# Single substitutions in a nanobody directed at a Bacteroides SusC/RagA protein

The target, from a Bacteroides SusC/RagA family TonB-linked outer membrane protein: MKKHLLFFLFLVLGSMLYAQGMKTVTGVVVDEYGEPMPGVSVVVKGTTNGTVTDLDGKFTITVPIGSILVFSFVGYQTMEVKVGANTGSIRVEMKPNYQNLDNTLD

The starting binder, a nanobody (VHH): DVQLVESGGGVVQPGGSLRLSCVASGYTSSIVRQGWYRQAPGKEREKVAHIDSRGYTYYADSAKGRFTISRDESKNTVYLQMNSLRPEDTAAYYCRALSRYYTAYYWGQGTLVTVSS

The predicted pose of the binder on its target:
Amino acid sequence: MKKHLLFFLFLVLGSMLYAQGMKTVTGVVVDEYGEPMPGVSVVVKGTTNGTVTDLDGKFTITVPIGSILVFSFVGYQTMEVKVGANTGSIRVEMKPNYQNLDNTLD
Amino acid sequence: DVQLVESGGGVVQPGGSLRLSCVASGYTSSIVRQGWYRQAPGKEREKVAHIDSRGYTYYADSAKGRFTISRDESKNTVYLQMNSLRPEDTAAYYCRALSRYYTAYYWGQGTLVTVSS
Repeated sequence: MKKHLLFFLFLVLGSMLYAQGMKTVTGVVVDEYGEPMPGVSVVVKGTTNGTVTDLDGKFTITVPIGSILVFSFVGYQTMEVKVGANTGSIRVEMKPNYQNLDNTLD
Repeated sequence: DVQLVESGGGVVQPGGSLRLSCVASGYTSSIVRQGWYRQAPGKEREKVAHIDSRGYTYYADSAKGRFTISRDESKNTVYLQMNSLRPEDTAAYYCRALSRYYTAYYWGQGTLVTVSS
């Protein structure tokens, strides 16, 4: 009984800690004109865990609380957003790299 | 690469109409969105309208009800039909395309629209 109770308690505690330690973040990424940006890379800093925004500029990603999301797109400044316990749906506005812009990108 | 060339700009009186054309060339199958933007002298460039690869359209408030964006895939051409033109529509109009393959935006060189009496 003590052995089975302790095992069951670990299973319950593990589930609760996992659920409290992870956060599903949703959001939309827009450019300097407010236009949804498809194809933006959204990656947890220091990992290979990531996703890409869809045609509506939307993303969904589940990450540990405290993670930093890195937003990247060719010709735009990298953006970082820290995920807190209260982070819900976010709107990320990307800013272009004006030093390299001449209406074309290579 | 993707290249965009605008045409159809000109001088019209208030209440008039113009149709702008944006011909795309190069790797056009990679384009997932095309749109029109405008910049009046001394002002920031602003979005007018776009159409995506699924045919969904968007219009800025200033364009709704007066402007229509459309695409002819056989000609790789996107049009902006501008009706009921007003002096405040005077601007350089630019075509913009988003390429999924290059994950990059491309711009045309622009076409001038002047609305004056």

The site lay mostly in target loops, with D31 and G39 in strands. It comprised an acidic stretch (D31, E32 and E35) around Y33, a largely nonpolar surface (P36, M37, P38, G39, F73, V74 and Y76), and a loop bearing L55 and D56. All structures and binding effects described here were computed, and none was measured.

Each mutant was made from, and compared with, the best design at that point, called the template. Residues are numbered sequentially along each chain, without an antibody numbering scheme.

## H50→I

Binder H50, in CDR2, lay against target E35 and hydrogen-bonded to it. Engineered into the template, H50→I loosened predicted binding. The mutant could not be placed reliably on the target, but isoleucine cannot supply that hydrogen bond and was probably a poor neighbour for a carboxylate.

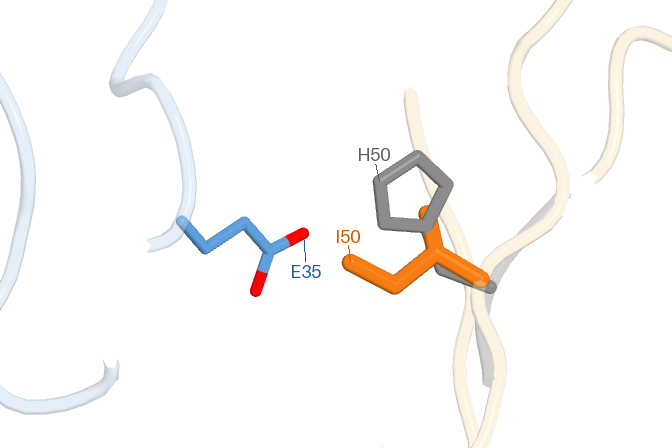
H50→I overlaid on the template pose near target E35, with the old side chain gray, the new one orange and target residues blue. The close-ups each come from a single predicted structure, whose polar contacts are dashed; some don't hold up in repeat predictions, and the text doesn't count them.

## R96→W

Binder R96, in CDR3, formed salt bridges with target D31 and E35, rested on Y33 and hydrogen-bonded to Y76. The R96→W mutant was predicted to bind less tightly than the template. Its binding geometry was uncertain. Tryptophan offers a broad packing surface, which presumably could not replace a positive charge between acidic side chains.

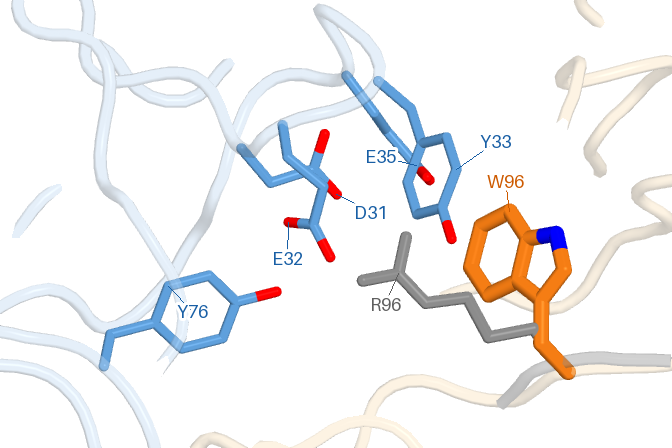
R96→W overlaid on the template pose, with target D31, E32, Y33, E35 and Y76.

## Y105→L

Binder Y105, in CDR3, packed against the aromatic target residues F73 and Y76. With Y105→L in place, computed binding fell. No dependable structure emerged. Leucine is hydrophobic but lacks a flat ring, which may have been needed against these aromatic partners.

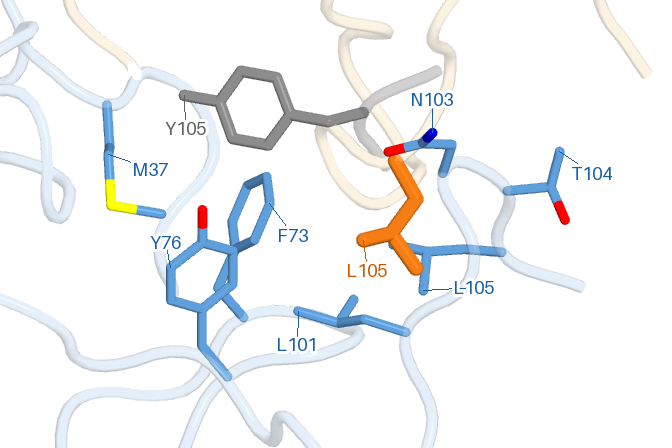
Y105→L overlaid on the template pose, with target residues including M37, F73 and Y76.

## Y105→I

The same binder tyrosine, adjoining target F73 and Y76, was next changed to isoleucine. This substitution weakened modelled binding and left the docking uncertain. A shorter side chain that branches near the backbone probably could not cover the surface reached by the ring.

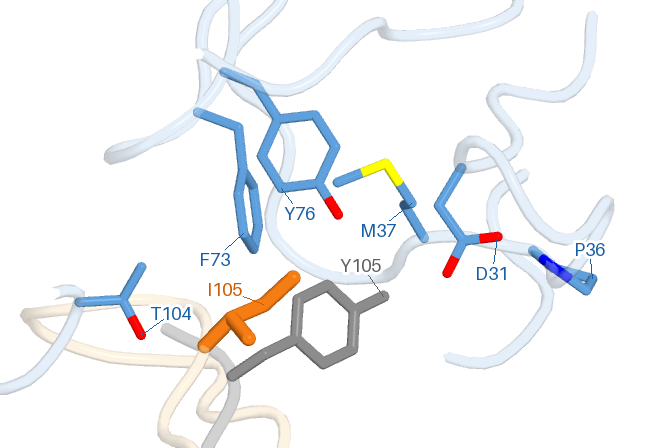
Y105→I, with target residues including D31, P36, F73 and Y76.

## R96→Q

Glutamine replaced binder R96, the salt-bridge partner of target D31 and E35. The mutant was expected to bind more weakly than the template. Its contacts could not be assigned with confidence. Glutamine can donate hydrogen bonds but is shorter and neutral, suggesting that polarity alone was insufficient.

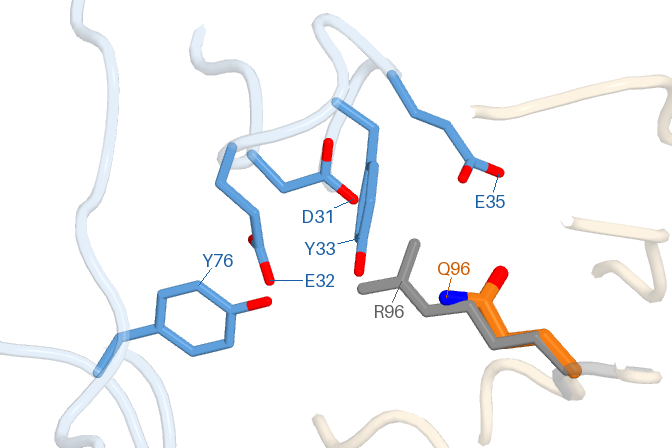
R96→Q overlaid on the template pose, with target D31, E32, Y33, E35 and Y76.

## R96→E

This substitution reversed the charge that binder R96 presented to target D31 and E35. With R96→E in place, predicted binding dropped. The model did not settle on an arrangement, although in the original one the new carboxylate would probably have been repelled by the acidic stretch.

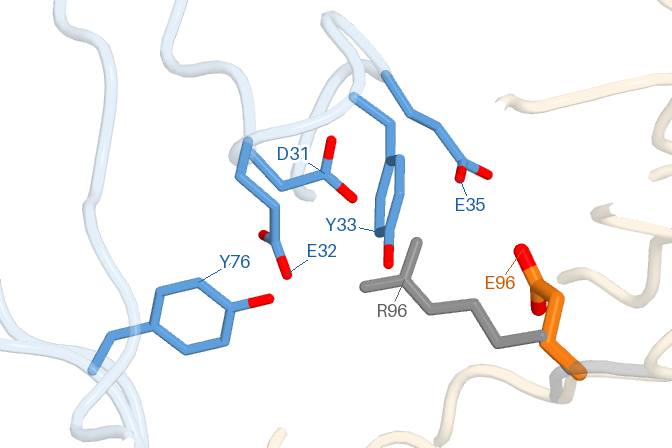
R96→E overlaid on the template pose, with target D31, E32, Y33, E35 and Y76.

## R96→Y

Binder R96, which touched target Y33 and Y76 as well as the acidic residues, was changed to tyrosine. Introduced into the template, R96→Y reduced computed affinity. No trustworthy complex was obtained. A ring and a hydroxyl allow both packing and hydrogen bonding, but apparently did not compensate for the missing salt bridges.

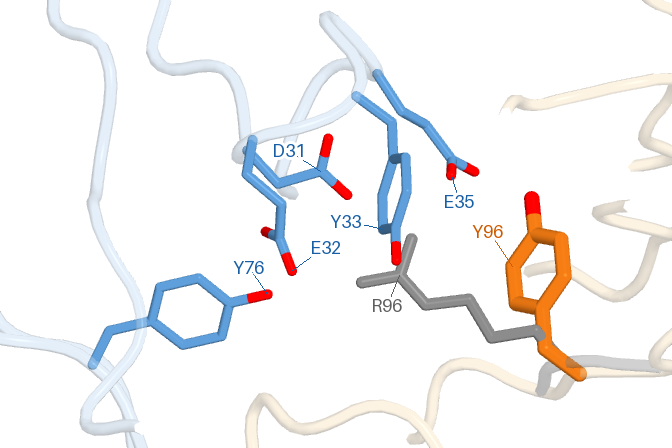
R96→Y overlaid on the template pose, with target D31, E32, Y33, E35 and Y76.

## L98→V

Binder L98, in CDR3, sat against target P38. The L98→V mutant was predicted to hold the target less tightly than the template did. Its placement was unreliable. Since both side chains are nonpolar, valine may simply have been too short to meet the proline ring.

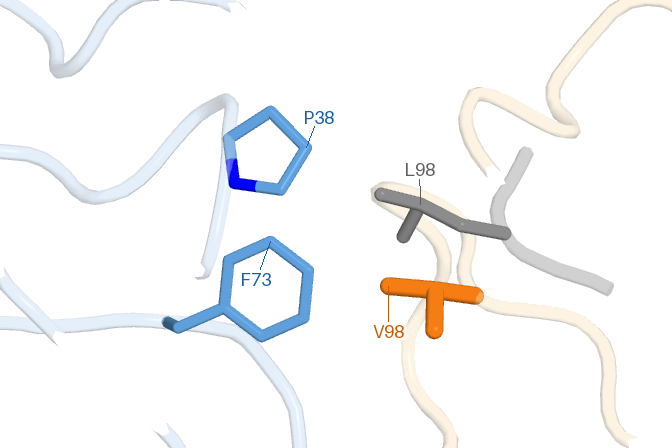
L98→V, with target P38 and F73.

## Y105→M

Methionine replaced the ring of binder Y105 that lay against target F73 and Y76. With Y105→M in place, modelled binding declined, and the new contacts remained uncertain. Together with leucine and isoleucine, this flexible residue suggested that hydrophobicity was not enough, although the roles of the tyrosine ring and hydroxyl were not separated.

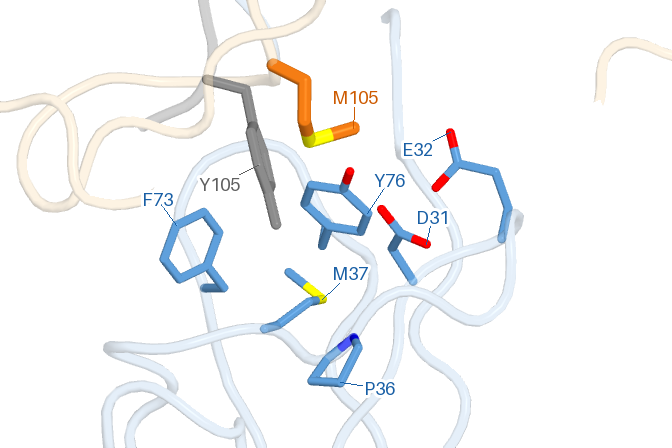
Y105→M, with target residues including D31, M37, F73 and Y76.

## R96→A

Alanine truncated binder R96, which had reached target D31, Y33, E35 and Y76. The substitution loosened predicted binding, and no orientation was well supported. Because alanine adds neither bulk nor opposing charge, loss of the arginine's own interactions was the simplest explanation.

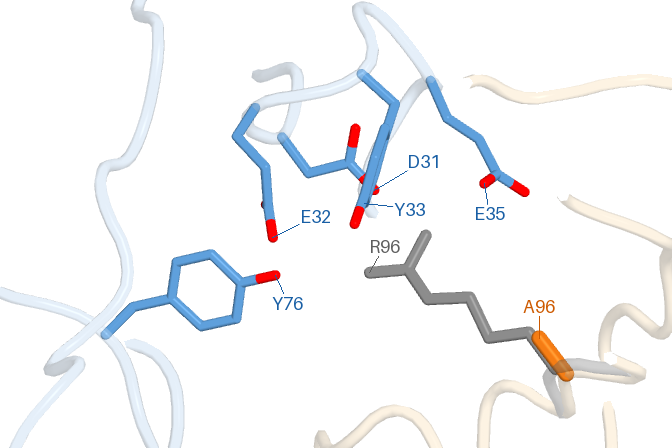
R96→A overlaid on the template pose, with target D31, E32, Y33, E35 and Y76.

## S53→Q

Binder S53, in CDR2, only grazed target L55. The S53→Q mutant was expected to bind about as well as the template. The longer Q53 packed against L55, while binder H50 lost its packing against target E35. These changes may have offset each other, and the substitution was not kept.

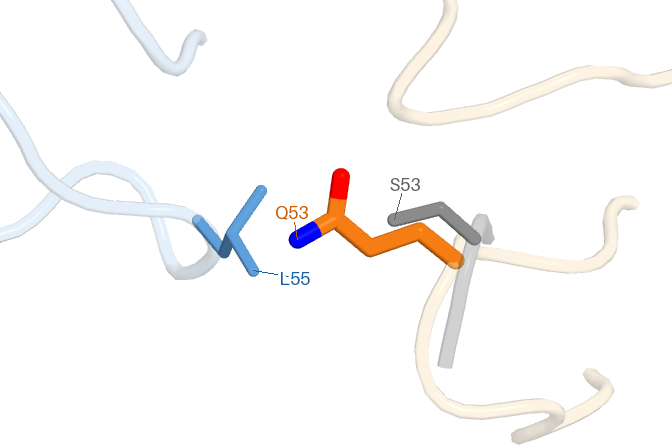
S53→Q, with target L55.

## R33→G

Binder R33, in CDR1, formed a salt bridge with target E35, packed against E35 and P38, and hydrogen-bonded to the backbone of P36 and L55. With R33→G in place, computed binding fell. The complex could not be modelled with confidence. Glycine removed a side chain that linked several parts of the site, and may also have made the loop more flexible. The starting design remained the template.

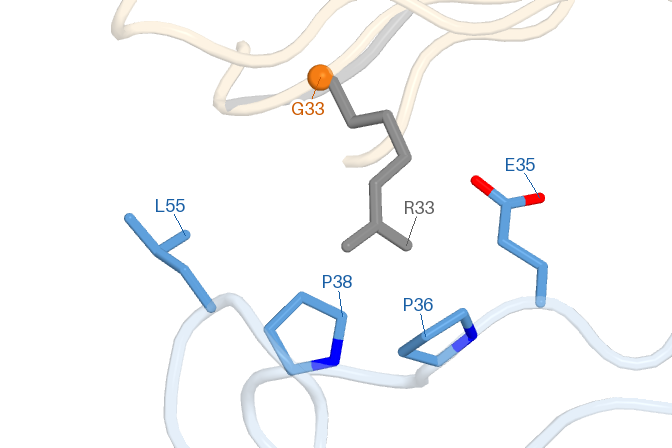
R33→G overlaid on the template pose, with target E35, P36, P38 and L55.

## A104→R

Binder A104, in CDR3, made only marginal contact with target F73. Engineered into the template, A104→R greatly tightened predicted binding. R104 packed against target V74, while binder R96 lost its hydrogen bond to target Y76. The long aliphatic portion of arginine probably reached nonpolar surface that alanine could not. No salt bridge was seen for R104, and its packing only partly explained so large a gain. This mutant became the template.

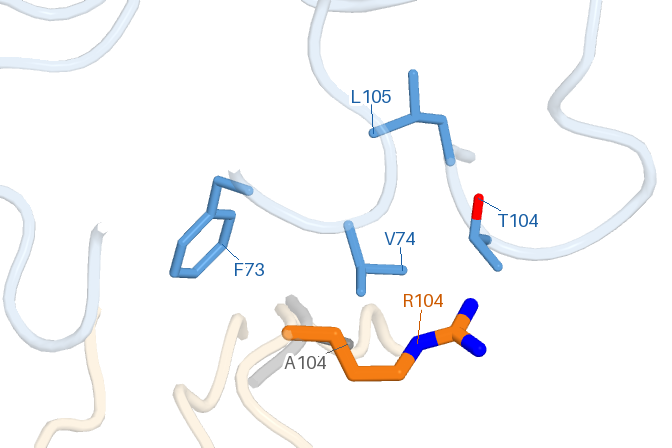
A104→R, with target F73, V74, T104 and L105.

## R33→Y

Tyrosine replaced binder R33, which engaged target E35, P38 and the backbone of P36 and L55. The mutant was predicted to bind less tightly than the new template. Y33 of the binder packed against target E35 and hydrogen-bonded to it, but the nanobody shifted. Binder Y105 gained a hydrogen bond to the target P36 backbone and left target F73. Binder R104 left target V74, and binder R54 lost a salt bridge with target D56. As with glycine, the result suggested that arginine's charge and reach helped to position the binder.

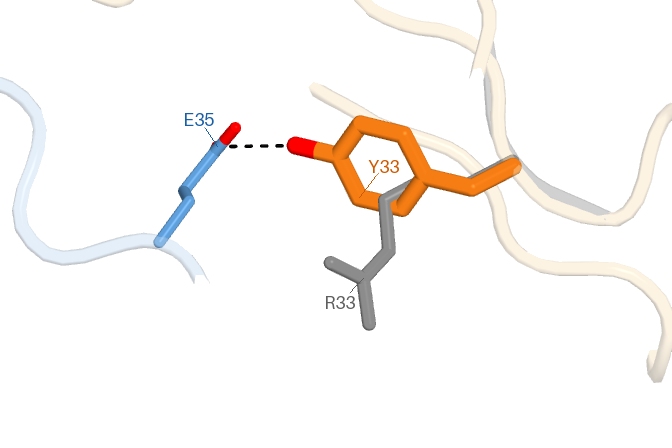
R33→Y near target E35, with the previous binder overlaid on the new pose.

## R96→V

In this template, binder R96 still paired with target D31 and E35 and rested on Y33. With R96→V in place, modelled binding fell sharply. V96 made no persistent contact with the target, and the nanobody moved. Binder R33 lost its salt bridge with target E35, and binder framework residue Y37 lost both its packing against target Y33 and its hydrogen bond to E35. R96 therefore appeared to support neighbouring interactions, consistent with the predicted cost of every replacement tried.

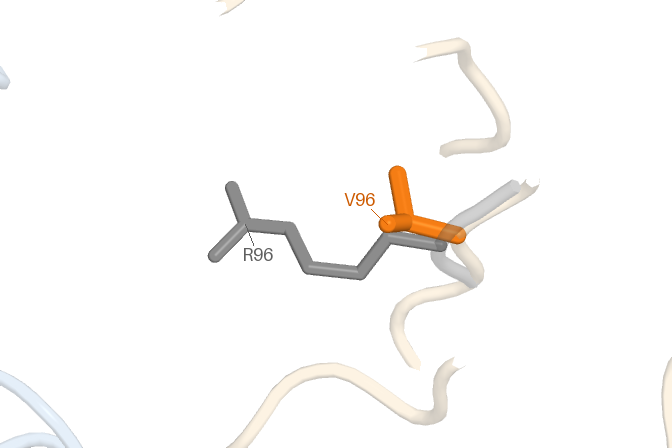
R96→V, with the previous binder overlaid on the new pose and no target residue near enough to be drawn.

## V32→F

Binder V32, in CDR1, lay against target L55. Introduced into the template, V32→F strengthened predicted binding. F32 retained that contact and also reached target P38, probably because the larger ring could span both nonpolar residues. The substitution was carried forward alongside A104→R.

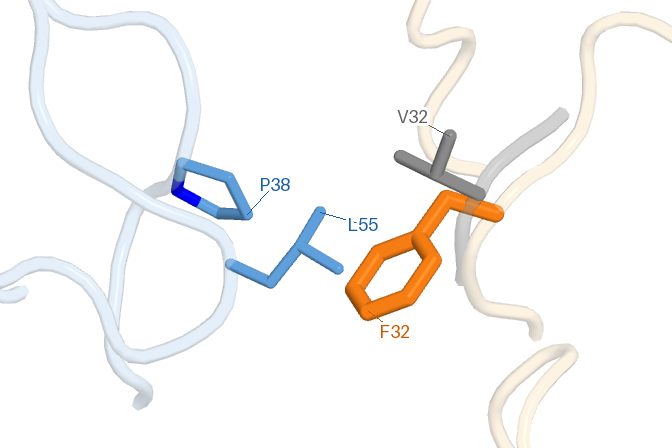
V32→F, with target P38 and L55.

## R100→L

Binder R100, in CDR3, packed against target L55 and had no salt bridge to the target. The R100→L mutant was expected to bind more tightly than the template. L100 lay against target P38 instead, joining binder F32 and L98. Leucine probably suited this nonpolar patch better than an unpaired charge, which is costly to shield from water. The template now carried V32→F, R100→L and A104→R.

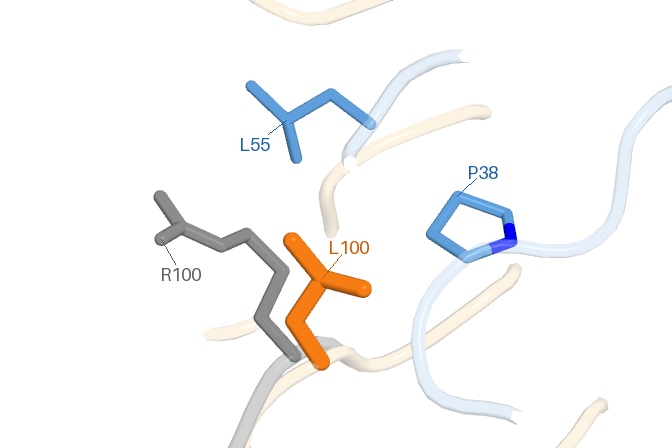
R100→L, with target P38 and L55.

## Y58→N

Binder Y58, in CDR2, had no consistent contact with the target. With Y58→N in place, computed binding stayed about level. N58 likewise did not engage the target, which probably explained the tolerance. Elsewhere, target E35 gained packing from binder Y37 and a hydrogen bond from binder H50 that the template by then lacked, without evident benefit. The substitution was not retained.

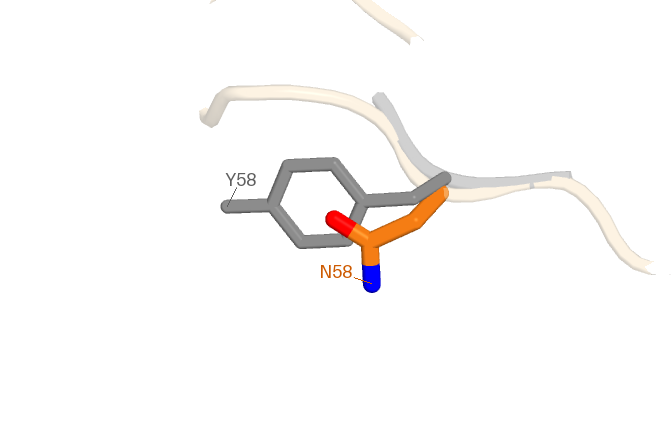
Y58→N, with no target residue near enough to be drawn.

## F32→I

Binder F32 spanned target P38 and L55. Engineered into the template, F32→I weakened predicted binding. I32 touched only P38, whereas the original valine had touched only L55, supporting the inference that the ring's advantage lay in reaching both. Phenylalanine was kept.

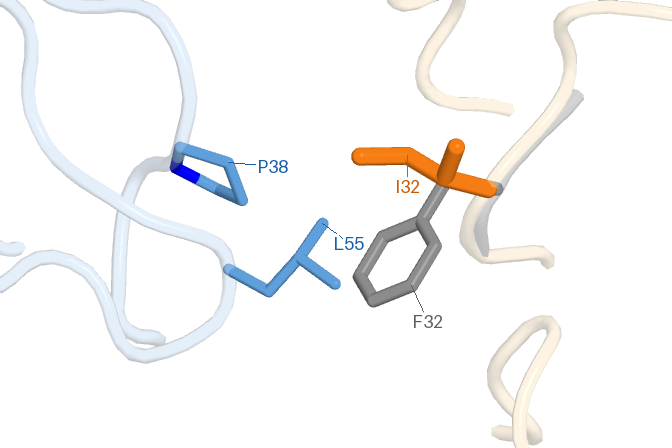
F32→I, with target P38 and L55.

## V32→F, R100→L and A104→R together

The best design overall: DVQLVESGGGVVQPGGSLRLSCVASGYTSSIFRQGWYRQAPGKEREKVAHIDSRGYTYYADSAKGRFTISRDESKNTVYLQMNSLRPEDTAAYYCRALSLYYTRYYWGQGTLVTVSS

This design was predicted to bind far better than the starting nanobody, and its interface was modelled with confidence. A104→R gave the largest step, and all three retained side chains lay against nonpolar target residues.

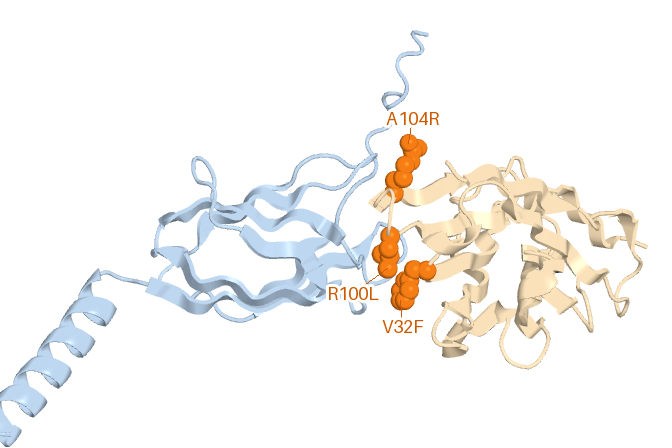
The final complex, with the target pale blue, the binder pale orange and the side chains from V32→F, R100→L and A104→R as orange spheres.

At the acidic stretch, the predictions favored long, positively charged side chains supported by polar neighbours. Binder R96 paired with target D31 and E35, while binder R33 and K47 also paired with E35. Binder Y37 and H50 adjoined the same glutamate, and binder R54 paired with target D56 in the separate loop. The binder's framework residues Y37, R45, K47 and W107 surrounded target Y33, although neither they nor R54 were varied.

At the nonpolar surface, the predictions favored binder side chains with sufficient reach: phenylalanine at 32 across target P38 and L55, leucines at 98 and 100 against P38, arginine at 104 against V74, and tyrosine at 105 against F73 and Y76. Binder positions 53 and 58 each tolerated the one substitution tried. The changes to avoid, according to the predictions, were removing the arginine at 33 or 96, placing a nonpolar residue such as isoleucine at 50, shortening L98, and exchanging the aromatic ring at 32 or 105 for an aliphatic side chain.